# Minibinder design against a BLUF domain-containing protein from Mesonia

The target was a BLUF domain-containing protein from Mesonia.

Target sequence: MHKAICYVSTVSPGLSQDEIEQILLLSQLKNNNAHINGLLLFSNGSFLQIIEGESSIIDNLWKNINYDRRHFNLIKIFEQDVVQENFEDYHSDFVSINTRYSPVKFQEYLNHIQMLDFSSQTAIKNILNSFVKLN

Starting binder sequence: MRKNLQSVLQLVLIEAGYLSSSDNYYTITKENFEKGLAEIRKKRGKDSDIAQEAEEVYKILFE

Predicted complex (target, then binder):
């Protein structure tokens, strides 16, 4: 059984730009190795993350995210069970994007998820667009 | 005031009376958002910039 979680958070004070770029890079590497799909965005001091994968793996990652002192003021936007059959034919990697430096990658990710024909993906697209527009 | 998604969500939670929990995170639900939006409209007015911003976010999340 798979699940998806979406949240926003604030970067902790005192992190340098280099440390933020390392968070983005290491999260991408770790999540791809753990077969976690999704996205980590950073924009104007805020993170937004979507994680999707096997439920026990996602629950463990969510626990680690909650205790990570590199961010605070976490707000979970949704947590949803997903039908694994709908994702077996679609494989997406996990990507991390600093929206200031990689707007083309962000637009390509949005285009990719929009082509998947699931109602929850419309909500995800709208959340992502709002984060970038509002941040 | 500058808009961002997180600041709108934080205001909605405050106005809904969601102060803090024993968890390290807060959760937005349709119910607590609607409660917070109603309080924002009551205190600031339906046509205020912050009420319109909160309405826009509500539509994104739940419509």
């Amino acid at each position: 059984m798979h699940k998806a979680i979406c949240y926003v958070s604030t970067v902790s004070p005192g992190l340098s730009q280099d440390e933020i770029e390392q968070i983005l890079l290491l999260s991408q590497l770790k999540n791809n190795n753990a077969h976690i799909n999704g996205l980590l965005l950073f924009s104007n001091g805020s993170f937004l993350q979507i994680i999707e994968g096997e439920s026990s793996i996602i629950d463990n990652l969510w626990k680690n995210i909650n205790y990570d002192r590199r961010h605070f003021n976490l707000i979970k936007i949704f947590e949803q069970d997903v039908v694994q059959e709908n994702f077996e034919d679609y494989h997406s990697d996990f990507v991390s994007i600093n929206t200031r430096y990689s707007p083309v990658k962000f637009q390509e990710y949005l285009n990719h998820i929009q082509m998947l024909d699931f109602s929850s993906q419309t909500a995800i697209k709208n959340i992502l667009n709002s984060f970038v527009k509002l941040n | 005031m500058r808009k961002n998604l997180q600041s709108v969500l934080q205001l909605v939670l405050i106005e809904a009376g969601y102060l803090s929990s024993s968890d390290n995170y807060y959760t937005i639900t349709k119910e607590n958002f609607e409660k917070g939006l109603a309080e924002i409209r009551k205190k600031r007015g339906k046509d205020s910039d912050i009420a319109q911003e909160a309405e826009e976010v509500y539509k994104i999340l739940f419509e």

All structures and binding outcomes here were computed predictions, not measurements.

Step 1. The first changes were L5D, Q6E and L61N, and the predicted call was greatly reduced binding. In the starting binder, Leu5 had rested on target Phe131 and Leu61 on target Ile127. Binder Gln6 had lain against target Val8 and Ser9, hydrogen bonding to Thr10, Ser46 and the Asn73 backbone. The variant could not be placed reliably, perhaps because polar side chains suited the two hydrophobic contacts poorly. The starting design remained the parent sequence.

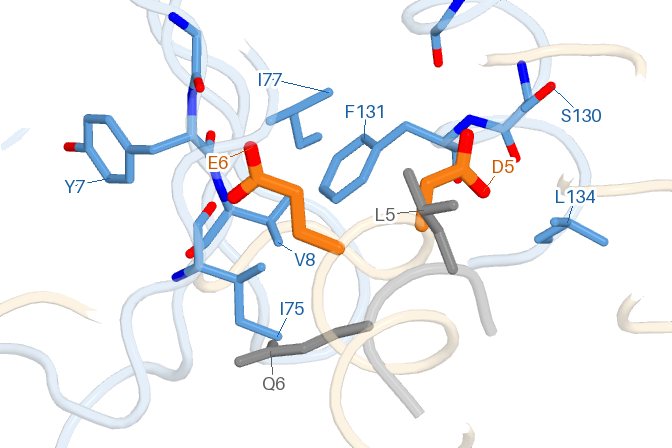
Q6E and L5D are overlaid on the earlier pose near target Val8, Ile75 and Phe131, with old side chains gray, new ones orange and target residues blue. Throughout, dashed lines are the polar contacts of just the one model drawn; only those that persist from model to model count as bonds in the text.

Step 2. Carrying N4V, L9Y and Y25G, the design was predicted to be a far weaker binder than the parent sequence. Binder Asn4 had contacted target Asn135, binder Leu9 had covered target Ile75 and Ile77, and binder Tyr25 had lain across target Trp62, Asn66, Leu74 and Lys76. No dependable pose emerged. Tyrosine may have crowded the isoleucines, while glycine removed a side chain and could have loosened the binder's strand.

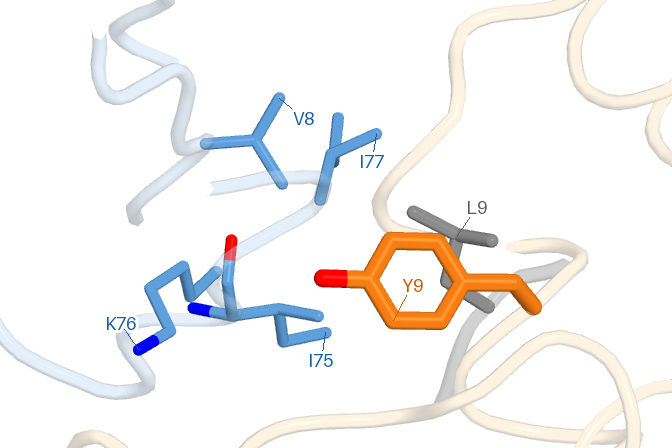
L9Y is overlaid on the earlier pose beside target Val8, Ile75, Lys76 and Ile77.

Step 3. In the variant with Q6K, T27N, I40L and Q52K, the modelled association with the target was much weaker than in the parent sequence. Binder Ile40 and Gln52 had made no lasting target contact, whereas Thr27 had leaned on target Lys76. Lysine cannot accept hydrogen bonds as glutamine does, and asparagine favors strands less than threonine. Either might have mattered, but the new pose was too uncertain to tell.

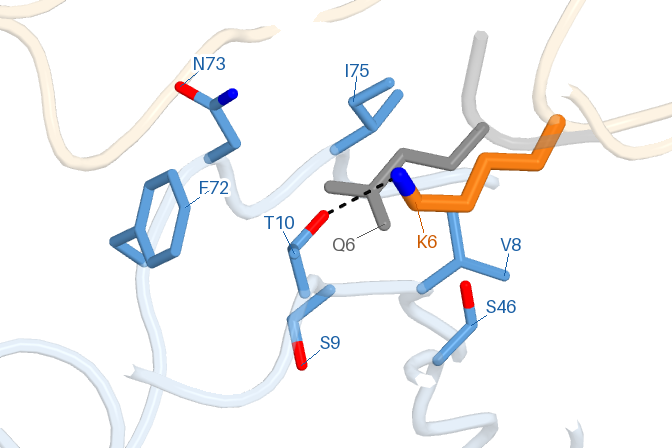
Q6K is shown with target Val8, Ser9, Thr10, Ser46 and Asn73.

Step 4. Predicted binding, given Q6Y, Q10I and T27N, dropped sharply. These changes replaced the hydrogen-bonding amide of binder Gln6, the Gln10 that had grazed target Asn73 and Ile75, and the threonine beside target Lys76. Without a reliable pose, the contacts could not explain the loss. T27N had now appeared in two rejected variants, each time alongside a change at binder position 6.

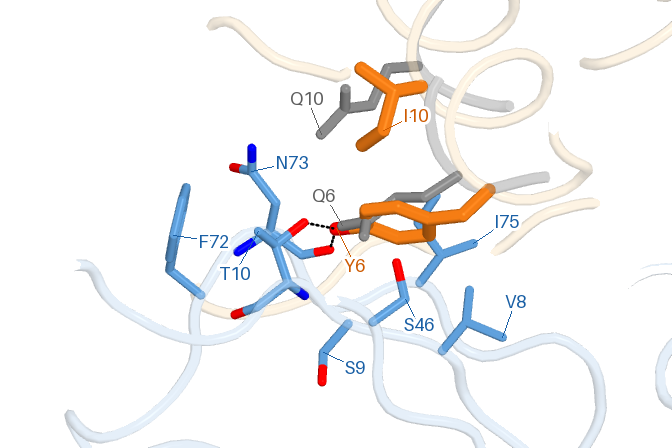
Q6Y and Q10I are shown with target Val8, Thr10, Ser46, Asn73 and Ile75.

Step 5. L13Q, Y25M, I28R and L61Y yielded a binder expected to grip the target far less firmly than the parent sequence. Binder Leu13 had sat against target Ile75, and binder Ile28 had shared a backbone hydrogen bond with target Lys76. Both became polar, while the side chains facing target Trp62 and Ile127 changed shape. Disrupted hydrophobic packing was a plausible cause, although the variant had no trustworthy placement.

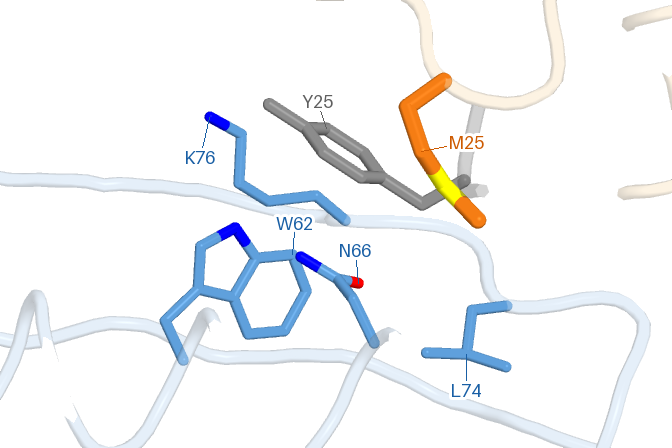
Y25M is overlaid on the earlier pose near target Trp62, Asn66, Leu74 and Lys76.

Step 6. This step looked at L5I, L9H, Y25E and V57A, and the prediction was a large loss of binding. Histidine brought polarity to the contact with target Ile75 and Ile77, and glutamate put a charge where a ring had met target Trp62 and Leu74. Both could have been costly to bury, though the pose was unresolved. The other changes altered binder Leu5, next to target Phe131, and binder Val57, which had only brushed target Leu134.

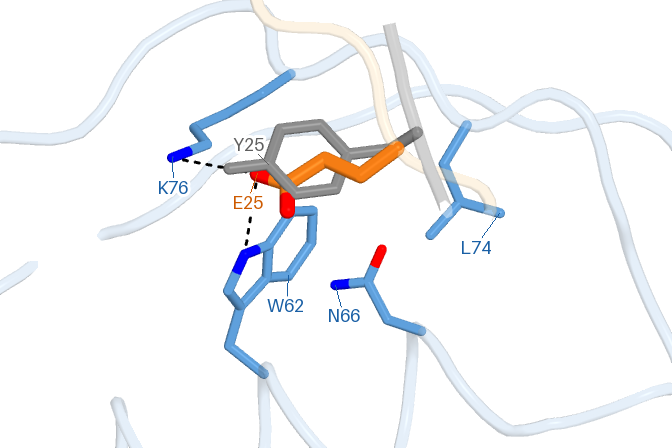
Y25E is shown with target Trp62, Asn66, Leu74 and Lys76.

Step 7. With Y25D, Y26I and I28Q, the design was computed to be a much weaker binder than the parent sequence. Binder Tyr26 had formed backbone hydrogen bonds with target Leu74 and Lys76, and binder Ile28 had continued that pairing. Such bonds need no particular side chain, but side chains help hold a strand in position. Aspartate, a poor strand former, may have undermined the pairing; no credible pose was available to confirm it.

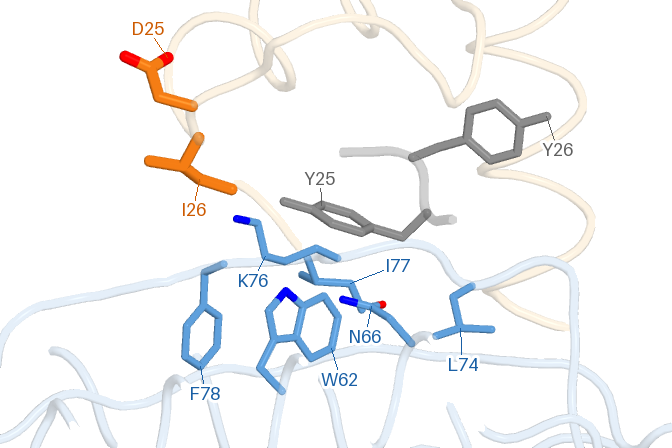
Y25D and Y26I are overlaid on the earlier pose near target Trp62, Leu74, Lys76 and Ile77.

Step 8. In the L19M, E53Q and E63Q variant, the predicted interaction was stronger than in the parent sequence. None of the three binder positions had been in steady contact with the target, and afterwards only Gln53 lightly touched target Leu134. Elsewhere, binder Asn4 gained a hydrogen bond to target Ser46, and binder Leu5 settled against target Leu134. The benefit may have come indirectly from removing two negative charges. All three changes were carried forward.

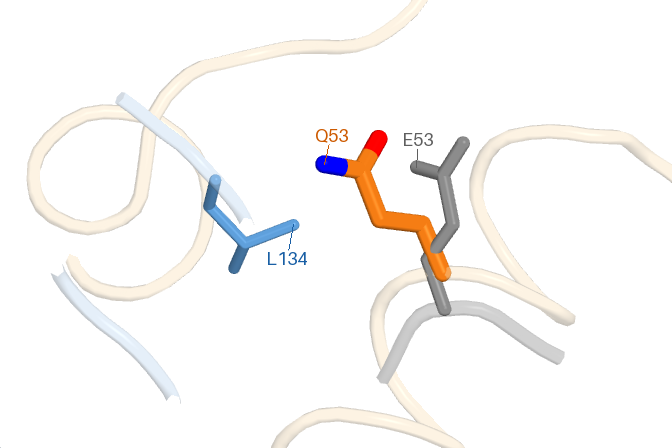
E53Q is shown with target Leu134.

Step 9. Given Y25V and I60A, modelled binding rose. Binder Val25 kept the contacts with target Trp62, Asn66 and Leu74 but gave up Lys76. Binder Ala60 lost the packing against target Asn126 and Ser130, retaining its backbone hydrogen bond to Asn126. Meanwhile, binder Asn24 gained contact with target Phe72 and hydrogen bonds to the backbone of target Asn73 and Leu74. Valine favors strands and may have helped extend the pairing, though neither change was tested alone. Both entered the parent sequence.

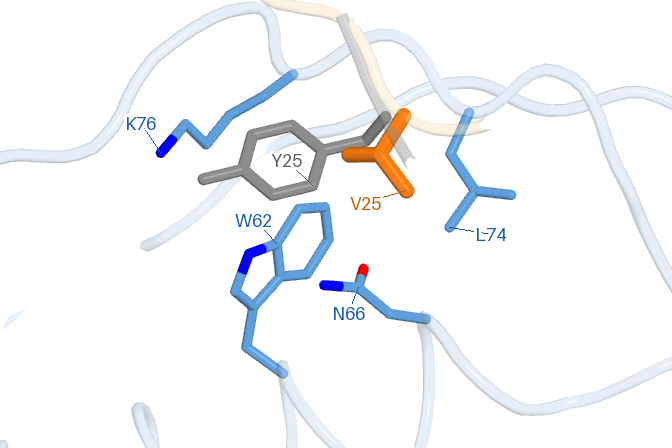
Y25V is shown with target Trp62, Asn66, Leu74 and Lys76.

Step 10. Q10W, Y26Q and I28W produced a binder predicted to hold the target far less firmly than the parent sequence. Binder Gln10 had skimmed target Thr10, Asn73 and Ile75. Binder Tyr26 and Ile28 had paired with the target strand, with Ile28 also resting on target Ile75. Two tryptophans may have been too bulky here, or losing the tyrosine ring may have unsettled the binder's strand. The variant's position remained uncertain.

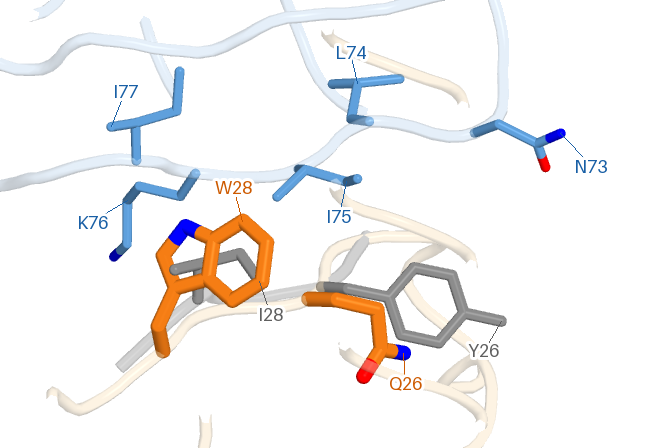
Y26Q and I28W are shown with target Asn73, Leu74, Ile75, Lys76 and Ile77.

Step 11. K3Y and Q6Y were examined next, and the predicted call was reduced binding. Binder Tyr3 only grazed target Leu134, as lysine had. Binder Tyr6 kept target Val8, Ser9 and the bond to the Asn73 backbone, and added packing against Asn73 and Ile75, but lost the hydrogen bond to Thr10. Binder Asn4 also lost its hydrogen bonds to target Asn44 and Ser46, and binder Asn24 left target Phe72. The added packing apparently did not repay these losses.

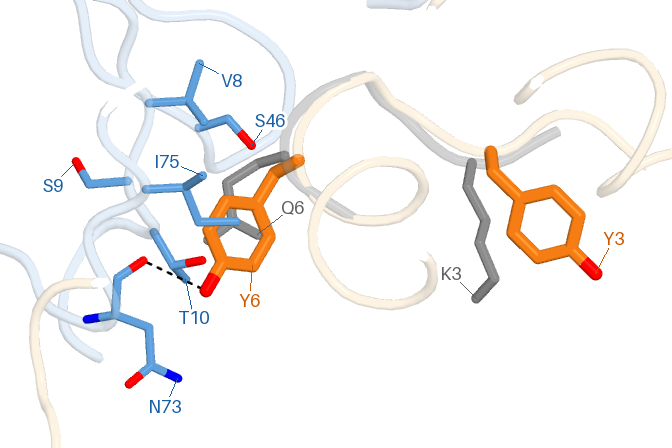
Q6Y and K3Y are shown with target Val8, Ser9, Thr10, Ser46, Asn73 and Ile75.

Step 12. Carrying L5F, Q6Y, L11T and D23Q, the design was predicted to be a stronger binder than the parent sequence. Binder Phe5 retained leucine's contacts with target Ser130, Phe131, Leu134 and Asn135, and also reached Val8 and Ile77. Binder Tyr6 exchanged the hydrogen bond to target Thr10 for packing against Ser46 and Ile75. Binder Thr11 stayed off the interface, and Gln23 brushed target Asn73. Elsewhere, binder Ala60 traded its hydrogen bond to target Asn126 for packing, while binder Asn4 lost its bond to target Ser46 and binder Gln53 eased off target Leu134. Since Q6Y had also featured in rejected variants, the phenylalanine bridging the target's helix and strands was a likely but unproven source of the gain. All four changes were kept.

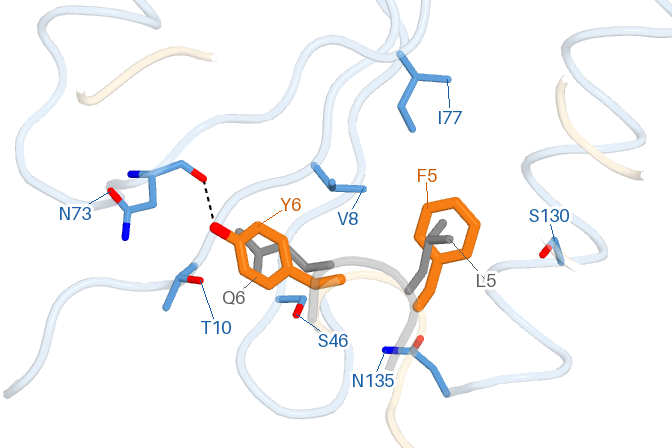
L5F and Q6Y are shown with target Val8, Ser46, Asn73, Ile77 and Ser130.

Step 13. In the K3Y and F33H variant, computed binding was far weaker than in the parent sequence. Binder Lys3 had made only glancing contact with target Leu134, Phe33 had made no steady contact, and neither replacement engaged the target. The binder nevertheless shifted, and its Phe5 lost target Val8, Ile77 and Phe131. Histidine might have disturbed the binder's own fold, but K3Y, also present in step 11, could equally have been responsible.

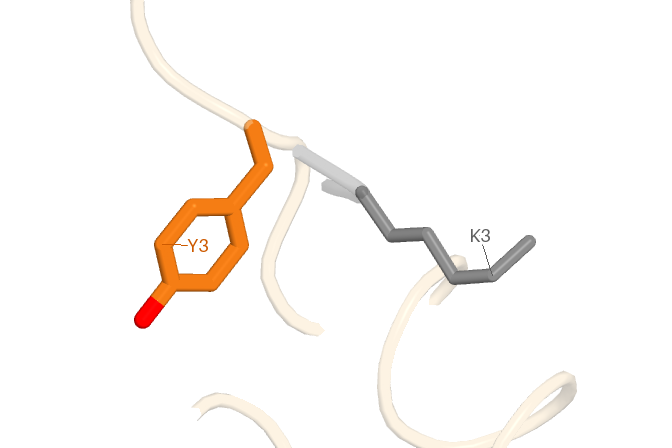
K3Y is shown with the earlier binder overlaid on the variant's pose and no target residue near enough to draw.

Step 14. Predicted binding, given N4S, S20D and K30R, stayed about level. Binder Asn4 had lightly touched target Asn44, Ser46, Leu134 and Asn135, and the shorter serine still brushed all but Ser46. Binder positions 20 and 30 had no steady target contact before or after, which probably explained the tolerance. The parent sequence was retained.

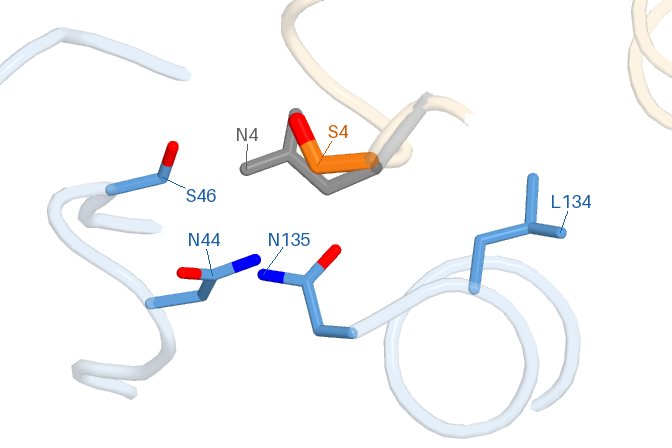
N4S is shown with target Asn44, Ser46, Leu134 and Asn135.

Step 15. M1Q, N4S and Y18E yielded a binder expected to grip about as firmly as the parent sequence. Binder Ser4 made the same faint contacts as in step 14, and loop positions 1 and 18 stayed clear of the interface. Even exchanging a ring for a charge seemed to matter little there. These changes were not adopted.

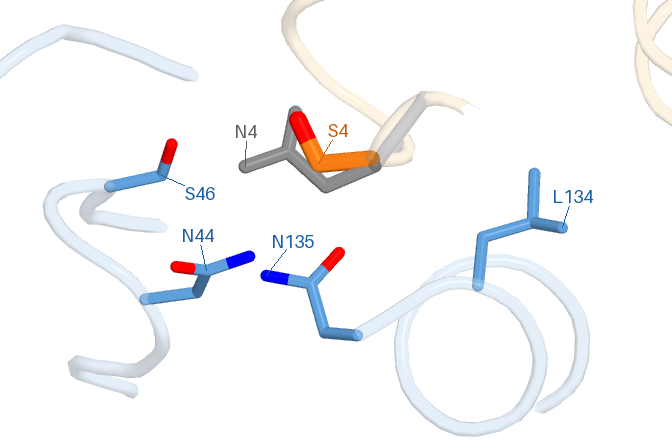
N4S appears beside target Asn44, Ser46, Leu134 and Asn135.

Step 16. For N4S with K46E, the predicted call was essentially unaltered binding. Binder Ser4 again skimmed target Asn44, Leu134 and Asn135. The charge reversal at binder position 46 lay in a loop without lasting target contact, so it presumably had no partner to attract or repel. The parent sequence stood.

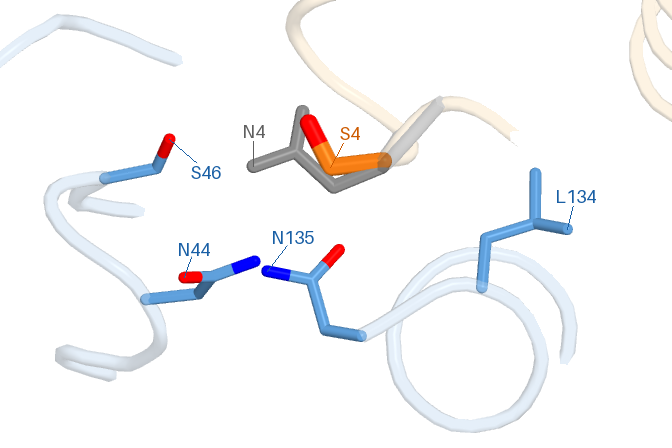
N4S is drawn among target Asn44, Ser46, Leu134 and Asn135.

Step 17. Bearing Y6F, N24H, T27Y and I28E, the design was modelled as a far weaker binder than the parent sequence. Binder Tyr6 and Asn24 had both hydrogen bonded to the backbone of target Asn73, and the changes removed their hydroxyl and amide groups. Glutamate introduced a charge where binder Ile28 had met target Ile77, and tyrosine added bulk near target Lys76. Any of these might have contributed, and no reliable pose distinguished them.

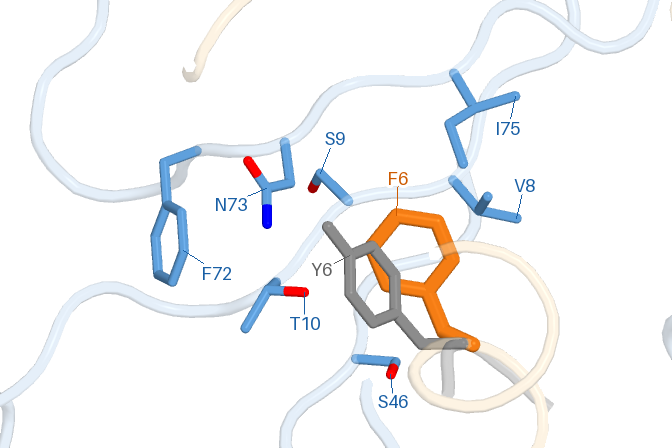
Y6F is shown with target Val8, Ser9, Ser46, Asn73 and Ile75.

Step 18. In the F5E and Y26I variant, the predicted hold on the target was much weaker than in the parent sequence. Binder Phe5 had occupied the hydrophobic patch of target Val8, Ile77, Phe131 and Leu134, where a carboxylate would probably be costly to bury. However, Y26I also altered a residue paired with target Leu74 and Lys76, and the variant could not be placed with confidence.

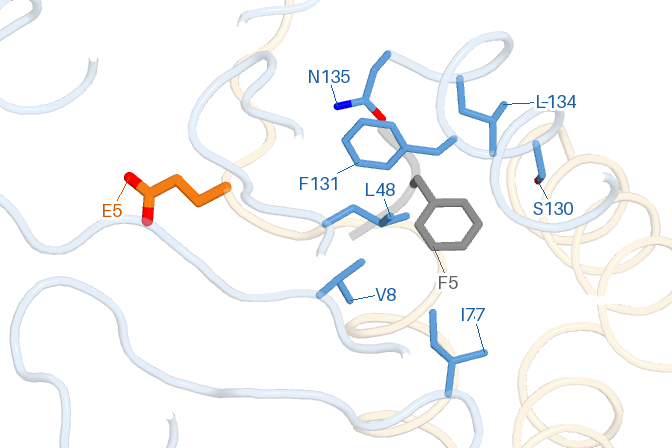
F5E is overlaid on the earlier pose near target Val8, Leu48, Ile77, Phe131 and Leu134.

Step 19. Given F5L, Y6K, Q10Y and Q23D, computed binding dropped steeply. Binder Leu5 still met target Ser130, Phe131 and Leu134 but no longer reached Val8 or Ile77. Binder Lys6 lost target Ser46, yet kept the bond to the Asn73 backbone and added one to Thr10. Binder Tyr10 grazed target Ile75, and binder Asp23 made no steady contact. New interactions of binder Tyr26 with target Ile75 and binder Ala60 with target Asn126 evidently did not compensate. The shorter reach of leucine and partial burial of lysine's charge were plausible causes.

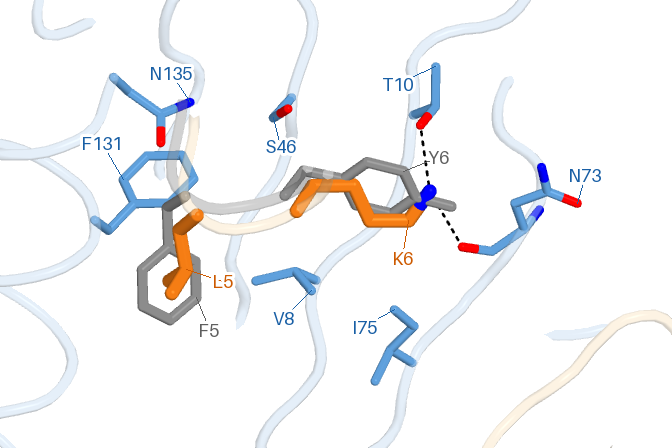
F5L and Y6K are shown with target Val8, Thr10, Ser46, Asn73, Ile75 and Phe131.

The best design came from step 12 and was predicted to bind far better than the start, with a confidently modelled interface. It carried L5F, Q6Y, L11T, L19M, D23Q, Y25V, E53Q, I60A and E63Q.

Final binder sequence: MRKNFYSVLQTVLIEAGYMSSSQNVYTITKENFEKGLAEIRKKRGKDSDIAQQAEEVYKALFQ

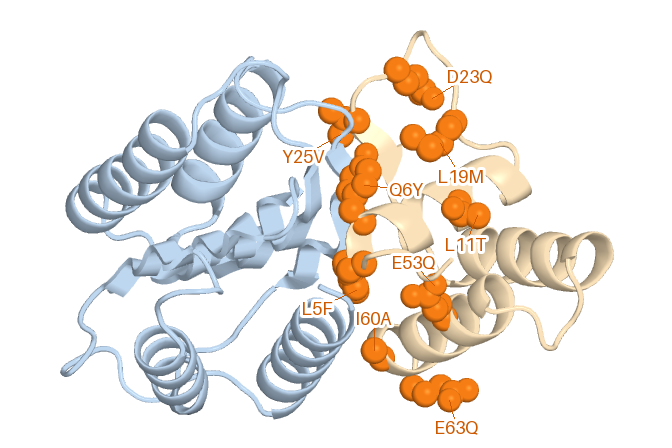
The final complex is shown with the target pale blue, the binder pale orange and side chains that differ from the start as orange spheres.

The predictions favored a binder that covered the target's hydrophobic surface with its first helix. Phenylalanine at binder position 5 spanned target Val8, Ile77, Phe131 and Leu134, while binder Leu9 and Leu13 covered target Ile75. Binder position 6 suited a neutral side chain, glutamine or tyrosine depending on the accompanying changes, that could both pack and hydrogen bond to the backbone of target Asn73. From the binder's third helix, Leu61 met target Ile77, a small Ala60 sufficed against target Asn126, and Glu56 formed a salt bridge with target Lys133.

They also favored backbone pairing of binder Asn24, Tyr26 and Ile28 with target Leu74 and Lys76, with a compact, strand-forming valine at binder position 25. Because changes always came in groups, individual preferences remained inferences. Several peripheral loop positions tolerated substitution, although the variant altering binder Lys3 and Phe33 was predicted to bind far worse. The changes to avoid appeared to be charged or polar residues at binder positions 5, 9, 13, 28 and 61, a charge at 6, glycine or an acid at 25, and replacement of Tyr26.